# Side-chain recognition of a cyanobacterial peptidase A2 domain by a minibinder

The target was a peptidase A2 domain-containing protein from Cyanophyceae, possibly one domain of a longer chain.

Target sequence: MLDGQKFPYKIIDTSSSMVDRMPYVPITLGLNGRSLNTEGLIDTGASVNVLPYELGLQLGFIWENENLSVILAGNLAHCQARAVVVEGQVNPFPTVNLAFAWTQAPSTPLILGQANFLFEFDVCFSRSQSEFAVRPRTVV

The site combined a stretch of loop, a patch of β-strand and a neighbouring loop and helix. It was addressed by a three-helix minibinder of 68 residues.

Starting design: MEITKELIRKLEKAAEYIKEGGSDDEIEKILEDIEDQLRESADDEEQFKRNIQFMEVLFKYLLRLAQQ

Predicted starting complex, target first:
Amino acid sequence: MLDGQKFPYKIIDTSSSMVDRMPYVPITLGLNGRSLNTEGLIDTGASVNVLPYELGLQLGFIWENENLSVILAGNLAHCQARAVVVEGQVNPFPTVNLAFAWTQAPSTPLILGQANFLFEFDVCFSRSQSEFAVRPRTVV
Amino acid sequence: MEITKELIRKLEKAAEYIKEGGSDDEIEKILEDIEDQLRESADDEEQFKRNIQFMEVLFKYLLRLAQQ
Repeated sequence: MLDGQKFPYKIIDTSSSMVDRMPYVPITLGLNGRSLNTEGLIDTGASVNVLPYELGLQLGFIWENENLSVILAGNLAHCQARAVVVEGQVNPFPTVNLAFAWTQAPSTPLILGQANFLFEFDVCFSRSQSEFAVRPRTVV
Repeated sequence: MEITKELIRKLEKAAEYIKEGGSDDEIEKILEDIEDQLRESADDEEQFKRNIQFMEVLFKYLLRLAQQ
């Protein structure tokens, strides 16, 4: 087991009458003195981090001021996304810079994916115990 | 608007050159080209700084991939 912080899986009630459990990690997002306590879905199948539109607005981004397009995969491929960097902190670990695709896609959670959340943090999933562990990966 | 894909490809090439012990001059030329394109496309200095920061975060990630 990783030497890190443990978190419980979050219970998600689906419209399919199935109760599911998802690894949502509490995370504080920061930008220019603003901070936002939220949670992100750790998703090993996501190639990039995805920031919901409303959260980017709350952090102080203005859509028209970001000009670097990002192309998303799958269901989101036809939705616009723009590149932003946000500070992220998983307590009690140090703050890291996270690259996000800030998207206008509706009904998307905050997604923490391969580039670059899962390269800044090691995650160990213990689904049978309804928990996962997170620790910083980089020591360089 | 589609410039991001081209810039990421250039970053990947620079990361590969570093892994292979490539010429510092060639690596610097690639990185300067990326910086110049971001400066040209930016509406103001703050947008340029944010776009540079995004590319730096991705470059750190791509360098780690190249070392694996």

In the starting model, the binder's N-terminus, the end of its second helix and the start of its third met the target's loop region from Asn65 to Ser69. The third helix then crossed target strand residues Ala83, Val85 and Ala99 and reached target Phe119 and Glu120.

All structures and binding outcomes described here were computed, not measured. Each candidate was made from, and compared with, the best design so far, called the template. Edited residues always belong to the binder.

1. The first candidate had alanine in place of Gln53 and tyrosine in place of Leu62. What these edits did to predicted binding was leave it about as it was. In the third helix, Gln53 had rested against target Val85, which alanine only grazed, and neither residue at 62 held a lasting contact. Binder Leu38 also lost touch with target Leu68. These contacts seemed dispensable, and the template stayed.

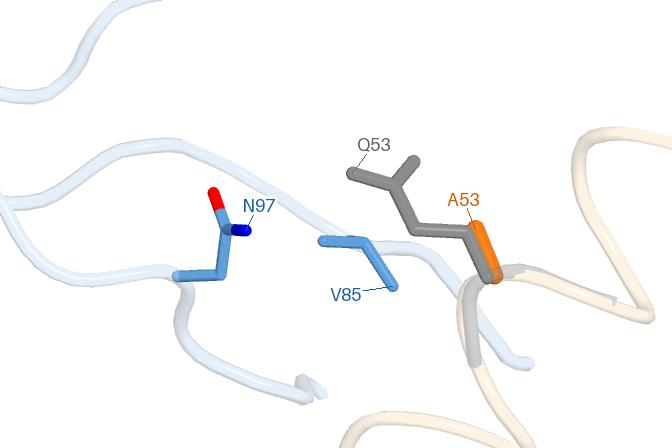
Alanine in place of Gln53 near target Val85 and Asn97, with the old side chain gray, the new one orange and the target's residues blue. Only one of the repeated predictions is pictured each time, with dashes for its possible hydrogen bonds; the text counts only contacts that most of the models share.

2. Consider leucine in place of Met1 and arginine in place of Ala42. Relative to the template, predicted affinity was greatly lowered. The backbone of Met1 had hydrogen-bonded to target Ser69, and Ala42, in the loop after the second helix, had brushed target Asn67. The candidate could not be placed reliably on the target. Arginine may have crowded the target loop, but the edits were not tested apart.

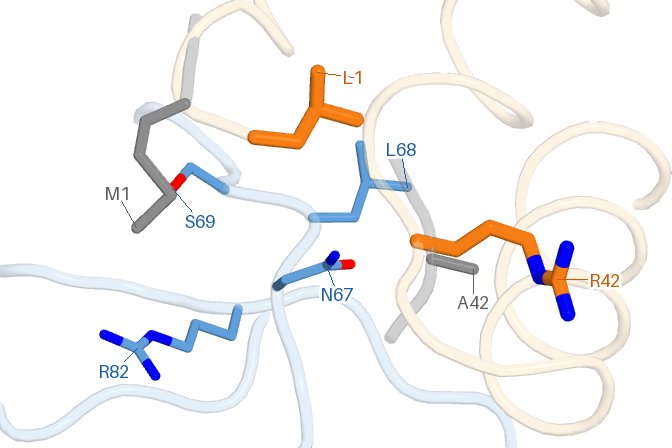
Leucine in place of Met1 and arginine in place of Ala42, with target Asn67, Leu68, Ser69 and Arg82.

3. Methionine in place of Leu38, with phenylalanine in place of Leu65, appeared to impair modelled binding severely. Methionine kept the second helix against target Leu68, while phenylalanine lost leucine's faint contact with target Phe119. Binder Asp43 gained a hydrogen bond to target Asn67, but Gln47 lost its bond to the backbone of target Asn65, Asn51 its bond to target Asn67, and Arg50 its packing against target Glu66. This disturbance of the polar network may have been the cost.

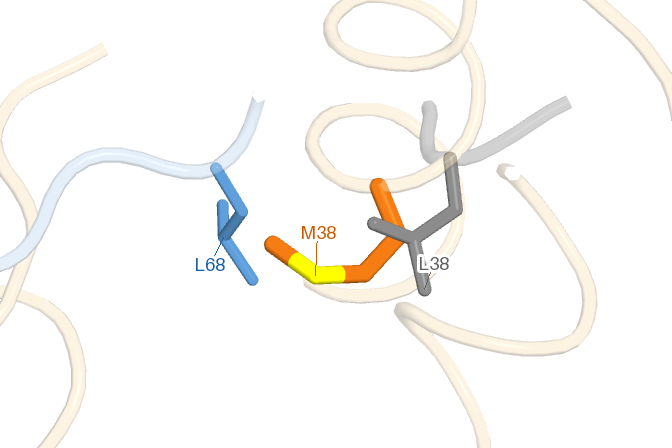
Methionine in place of Leu38, beside target Leu68.

4. Two edits were made to the binder: alanine in place of Arg9 and valine in place of Ile34. The predicted outcome for binding was essentially no change. These positions, in the first and second helices, had no persistent contact with the target before or after. The template was retained.

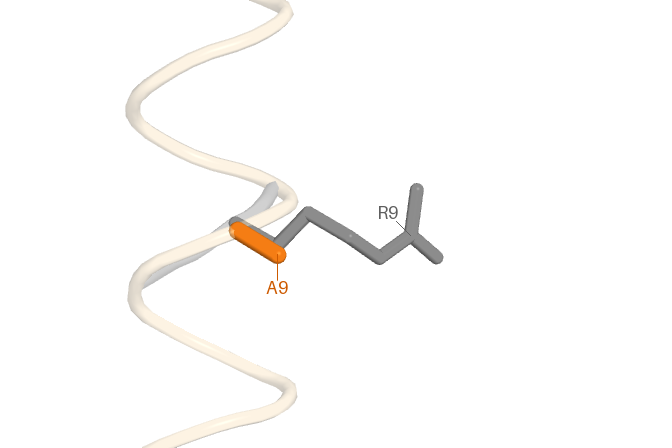
Alanine in place of Arg9, with no target residue near enough to be drawn.

5. This candidate carried tyrosine in place of Met55 and glutamine in place of Arg64. What the pair did to predicted binding was weaken it greatly. Tyrosine lay against target Leu68, which methionine had only skimmed, and binder Thr4 gained contact with target Val70. Glutamine still met target Phe119 but, being neutral, lost arginine's salt bridge to target Glu120. Either the missing charge or the added bulk at 55 could have been responsible.

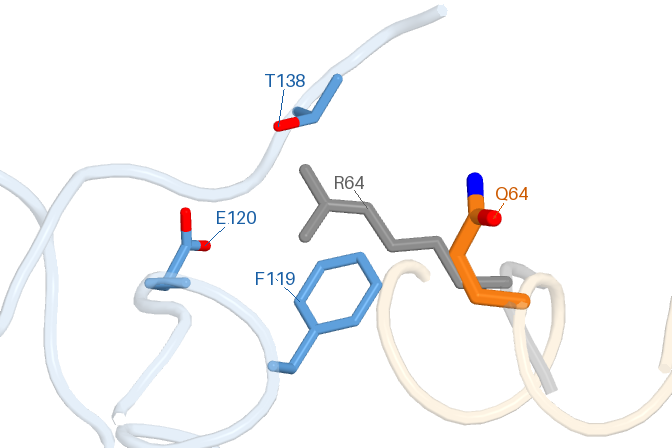
Glutamine in place of Arg64, with target Phe119, Glu120 and Thr138.

6. Consider asparagine in place of Glu2 and glutamine in place of Lys5. Predicted affinity was raised over that of the template. In the N-terminal loop, Glu2 had hardly reached target Ile71, whereas asparagine settled against it and hydrogen-bonded to the backbone of target Ser69. Gln5, in the first helix, lightly touched target Ile71, where lysine had made no lasting contact. Unlike a carboxylate, an amide can donate a hydrogen bond and is cheaper to bury beside a hydrocarbon, which may explain the gain. Credit belonged to the pair, and both edits entered the template.

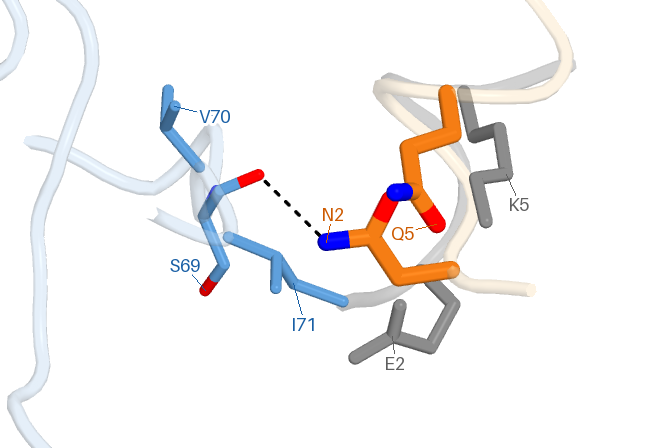
Asparagine in place of Glu2 and glutamine in place of Lys5, with target Ser69, Val70 and Ile71.

7. Arginine in place of Gln5, with leucine in place of Ala42, appeared to impair computed binding badly. Arginine touched target Ile71 as lightly as glutamine had, and leucine pressed against target Asn67, but binder Asn2 lost its bond to the backbone of target Ser69. As in candidate 2, a larger residue at 42 accompanied a steep decline, suggesting limited room there without isolating the cause.

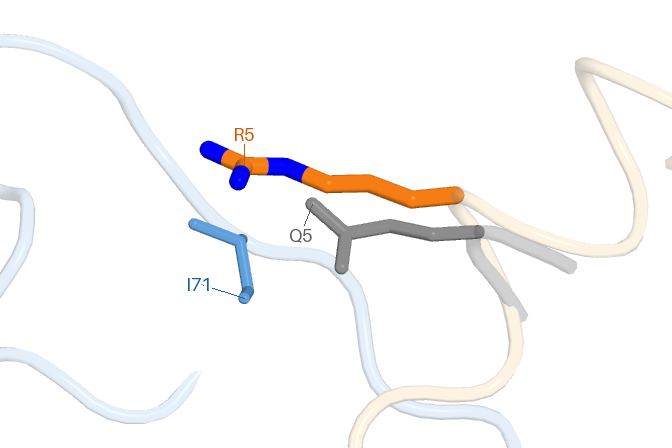
Arginine in place of Gln5, beside target Ile71.

8. A single edit was made: threonine in place of Tyr61. The predicted outcome for binding was a steep decline. From the third helix, tyrosine had covered target Ala115 and Phe119. Threonine met target Asn116 and Phe119 but left Ala115, and binder Arg64 also came away from target Phe119. A short, branched side chain probably could neither fill the ring's space nor support its neighbour.

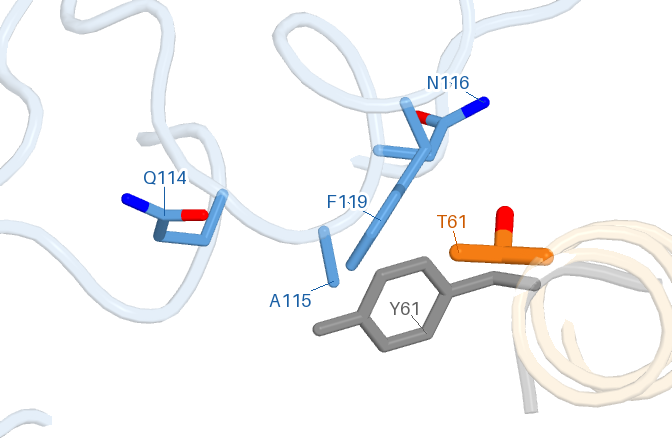
Threonine in place of Tyr61, with target Gln114, Ala115, Asn116 and Phe119.

9. What lysine in place of Arg64 did to predicted binding was leave it much the same. Both residues lay against target Phe119, and both offer a long aliphatic stem with a positive tip, so the guanidinium group itself seemed unnecessary. The template kept arginine.

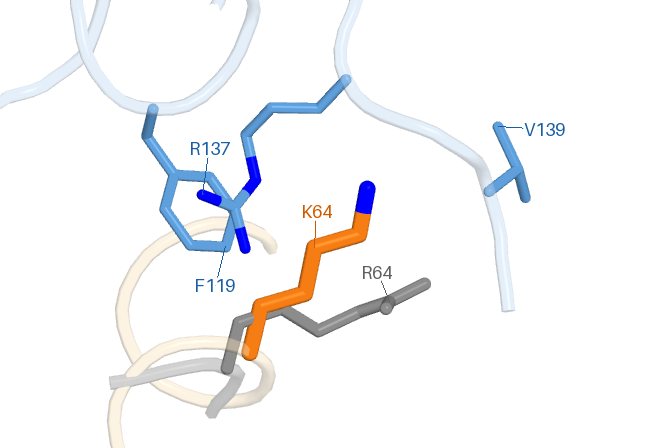
Lysine in place of Arg64, with target Phe119, Arg137 and Val139.

10. Consider phenylalanine in place of Asn51 and arginine in place of Met55. Relative to the template, modelled affinity was sharply lowered. In the third helix, Asn51 had hydrogen-bonded to target Asn67 while nestling against target Leu68, which Met55 also grazed. No dependable bound arrangement emerged for the candidate. Removing a hydrogen-bonding amide and placing a charge near a leucine were both plausible causes.

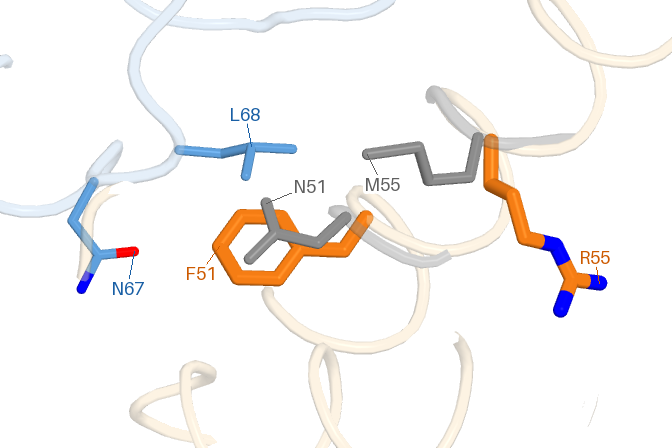
Phenylalanine in place of Asn51 and arginine in place of Met55, with target Asn67 and Leu68.

11. Glutamate in place of Gln47, with methionine in place of Asn51, appeared to impair predicted binding heavily. Glutamate kept hydrogen bonding to target Asn67, now including its backbone, but lost glutamine's bond to the backbone of target Asn65 and brought a negative charge close to target Glu66. Methionine touched target Asn67 and Leu68 without asparagine's hydrogen bond. Binder Asp43 gained a bond to target Asn67 as Ser41 lost one. Repulsion and the loss of the amides probably outweighed the new contacts.

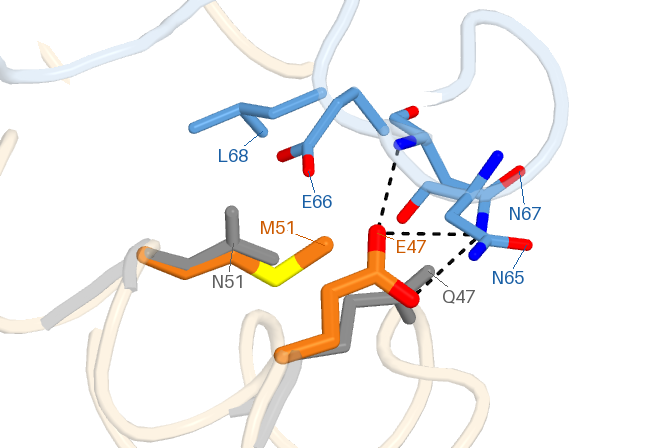
Glutamate in place of Gln47 and methionine in place of Asn51, with target Asn65, Glu66, Asn67 and Leu68.

12. The binder received tryptophan in place of Asn51 and methionine in place of Phe54. The predicted outcome was a large decline in binding. Phe54 had covered target Ala83, Val85 and Ala99 from the middle of the third helix, and Asn51 had engaged target Asn67 and Leu68. The modelled complex was too uncertain to assign new contacts, though tryptophan may have been too large for a space suited to asparagine.

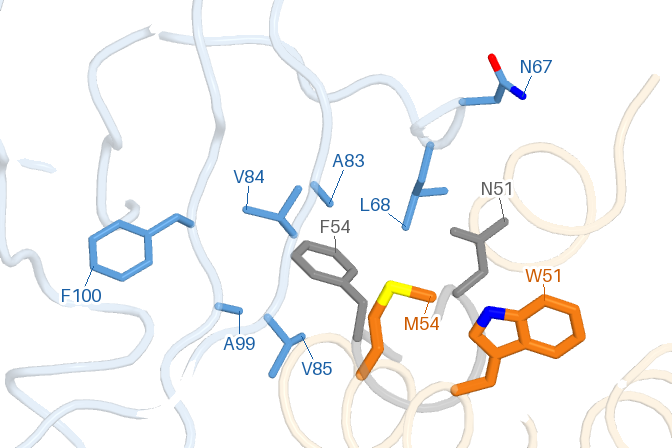
Methionine in place of Phe54 and tryptophan in place of Asn51, with target Asn67, Leu68, Ala83, Val85 and Ala99.

13. This candidate had phenylalanine in place of Asn51 and leucine in place of Phe54. What they did to expected binding was weaken it greatly. Phe51 touched target Leu68 but could not hydrogen-bond to target Asn67, and Leu54 reached target Ala83 and Val85 but no longer Ala99. Binder Gln47 also let go of target Asn67, and Asn2 lost its bond to target Ser69, suggesting that the hold on the whole loop had loosened.

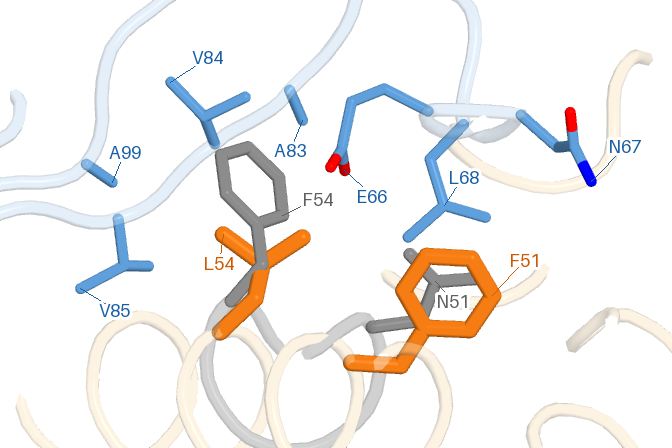
Leucine in place of Phe54 and phenylalanine in place of Asn51, with target Asn67, Leu68, Ala83, Val85 and Ala99.

14. Consider glutamine in place of Arg50 and leucine in place of Lys60, both in the third helix. Predicted affinity fell far below the template's. Arg50 had lain along target Glu66, formed a salt bridge with it and hydrogen-bonded to the backbone of target Asn65; glutamine merely brushed target Glu66 and Val85. Position 60 traded a faint contact with target Glu120 for one with Phe119, and binder Val57 shifted from target Val85 to Asn116. Losing arginine's reach and charge seemed the likelier cause.

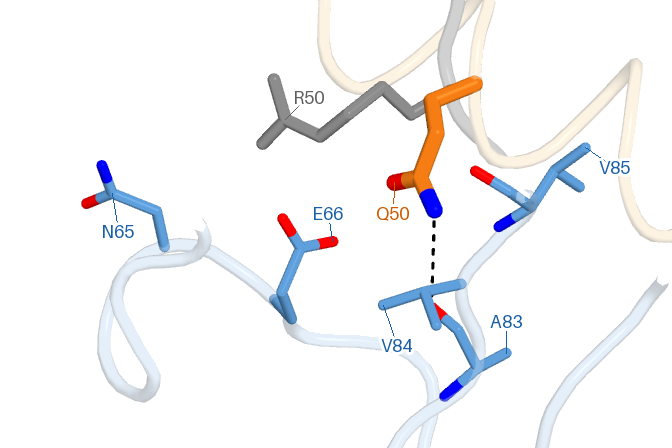
Glutamine in place of Arg50, with target Asn65, Glu66, Ala83, Val84 and Val85.

15. Leucine in place of Phe54, with glutamine in place of Lys60, appeared to have little effect on predicted binding. Leucine again met target Ala83 and Val85 without Ala99, and glutamine gave up lysine's slight contact with target Glu120. Binder Arg50 lost its packing against target Glu66, and Val57 its contact with target Ala99. The template stayed, but this tolerance pointed toward position 51 as the problem in candidate 13, and position 50 in candidate 14.

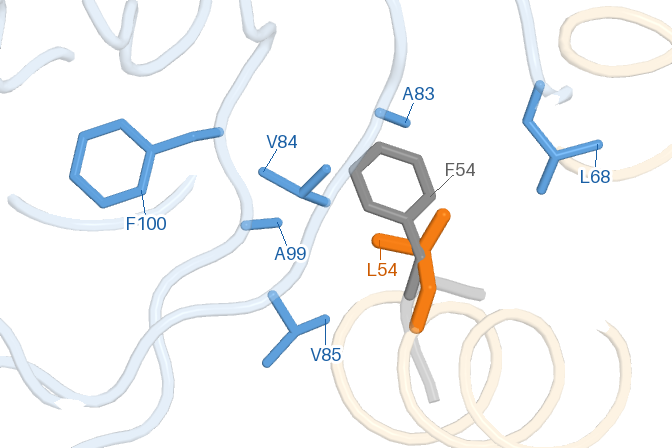
Leucine in place of Phe54, with target Leu68, Ala83, Val85, Ala99 and Phe100.

16. One edit was made to the binder: lysine in place of Leu65. The predicted outcome for binding was an improvement. Near the end of the third helix, leucine had held no lasting contact, whereas lysine lay against target Phe119. Its flexible stem could plausibly follow the ring while leaving the charge in water, a fit unavailable to the rigid phenylalanine of candidate 3. The edit was carried forward.

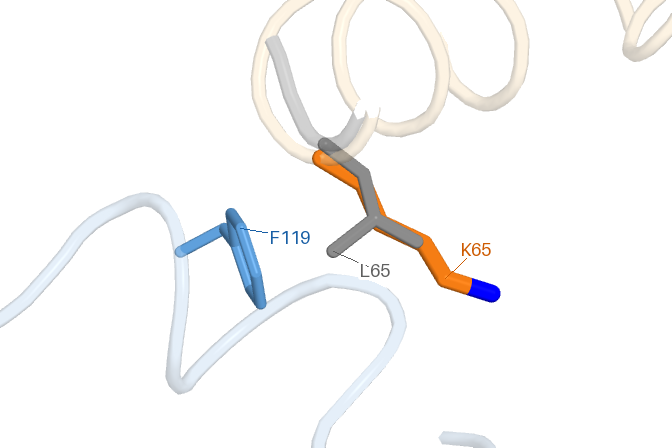
Lysine in place of Leu65, beside target Phe119.

Candidate 16 was the best overall, combining asparagine in place of Glu2, glutamine in place of Lys5 and lysine in place of Leu65. Its interface was modelled with confidence, and it was predicted to bind far better than the starting design.

Final design: MNITQELIRKLEKAAEYIKEGGSDDEIEKILEDIEDQLRESADDEEQFKRNIQFMEVLFKYLLRKAQQ

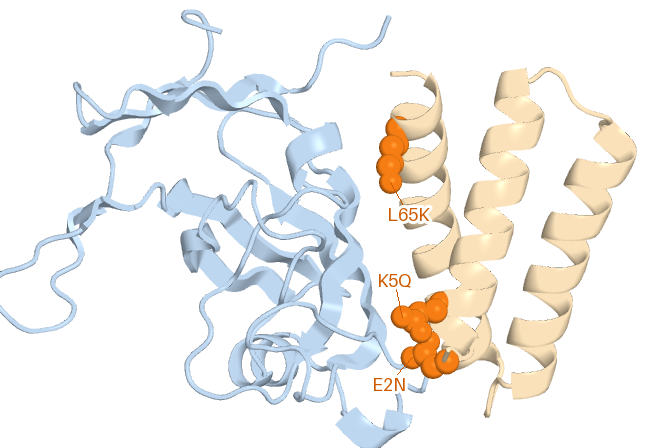
The whole final complex, with the target pale blue, the binder pale orange and the side chains that differ from the start as orange spheres.

The predictions favored polar recognition of the target's loop. Binder Asn2 and Thr4 bonded to the backbone of target Ser69, with Asn2 also against target Ile71. Amides at binder positions 47 and 51 engaged target Asn67, and Arg50 paired with target Glu66. Over the target's strands, the models favored hydrophobic residues at 54 and 57, with leucine tolerated at 54. Around target Phe119, they favored the large ring of Tyr61, arginine or lysine at 64 and lysine at 65, with Lys60 and Arg64 bridging to target Glu120 in the final model.

The clearest edit to avoid was shrinking Tyr61 to threonine. On the less direct evidence of paired edits, the predictions also disfavored hydrophobic replacements for Asn51, an acid at 47, loss of the positive charge at 50 or 64, and bulkier residues at 42 or 55.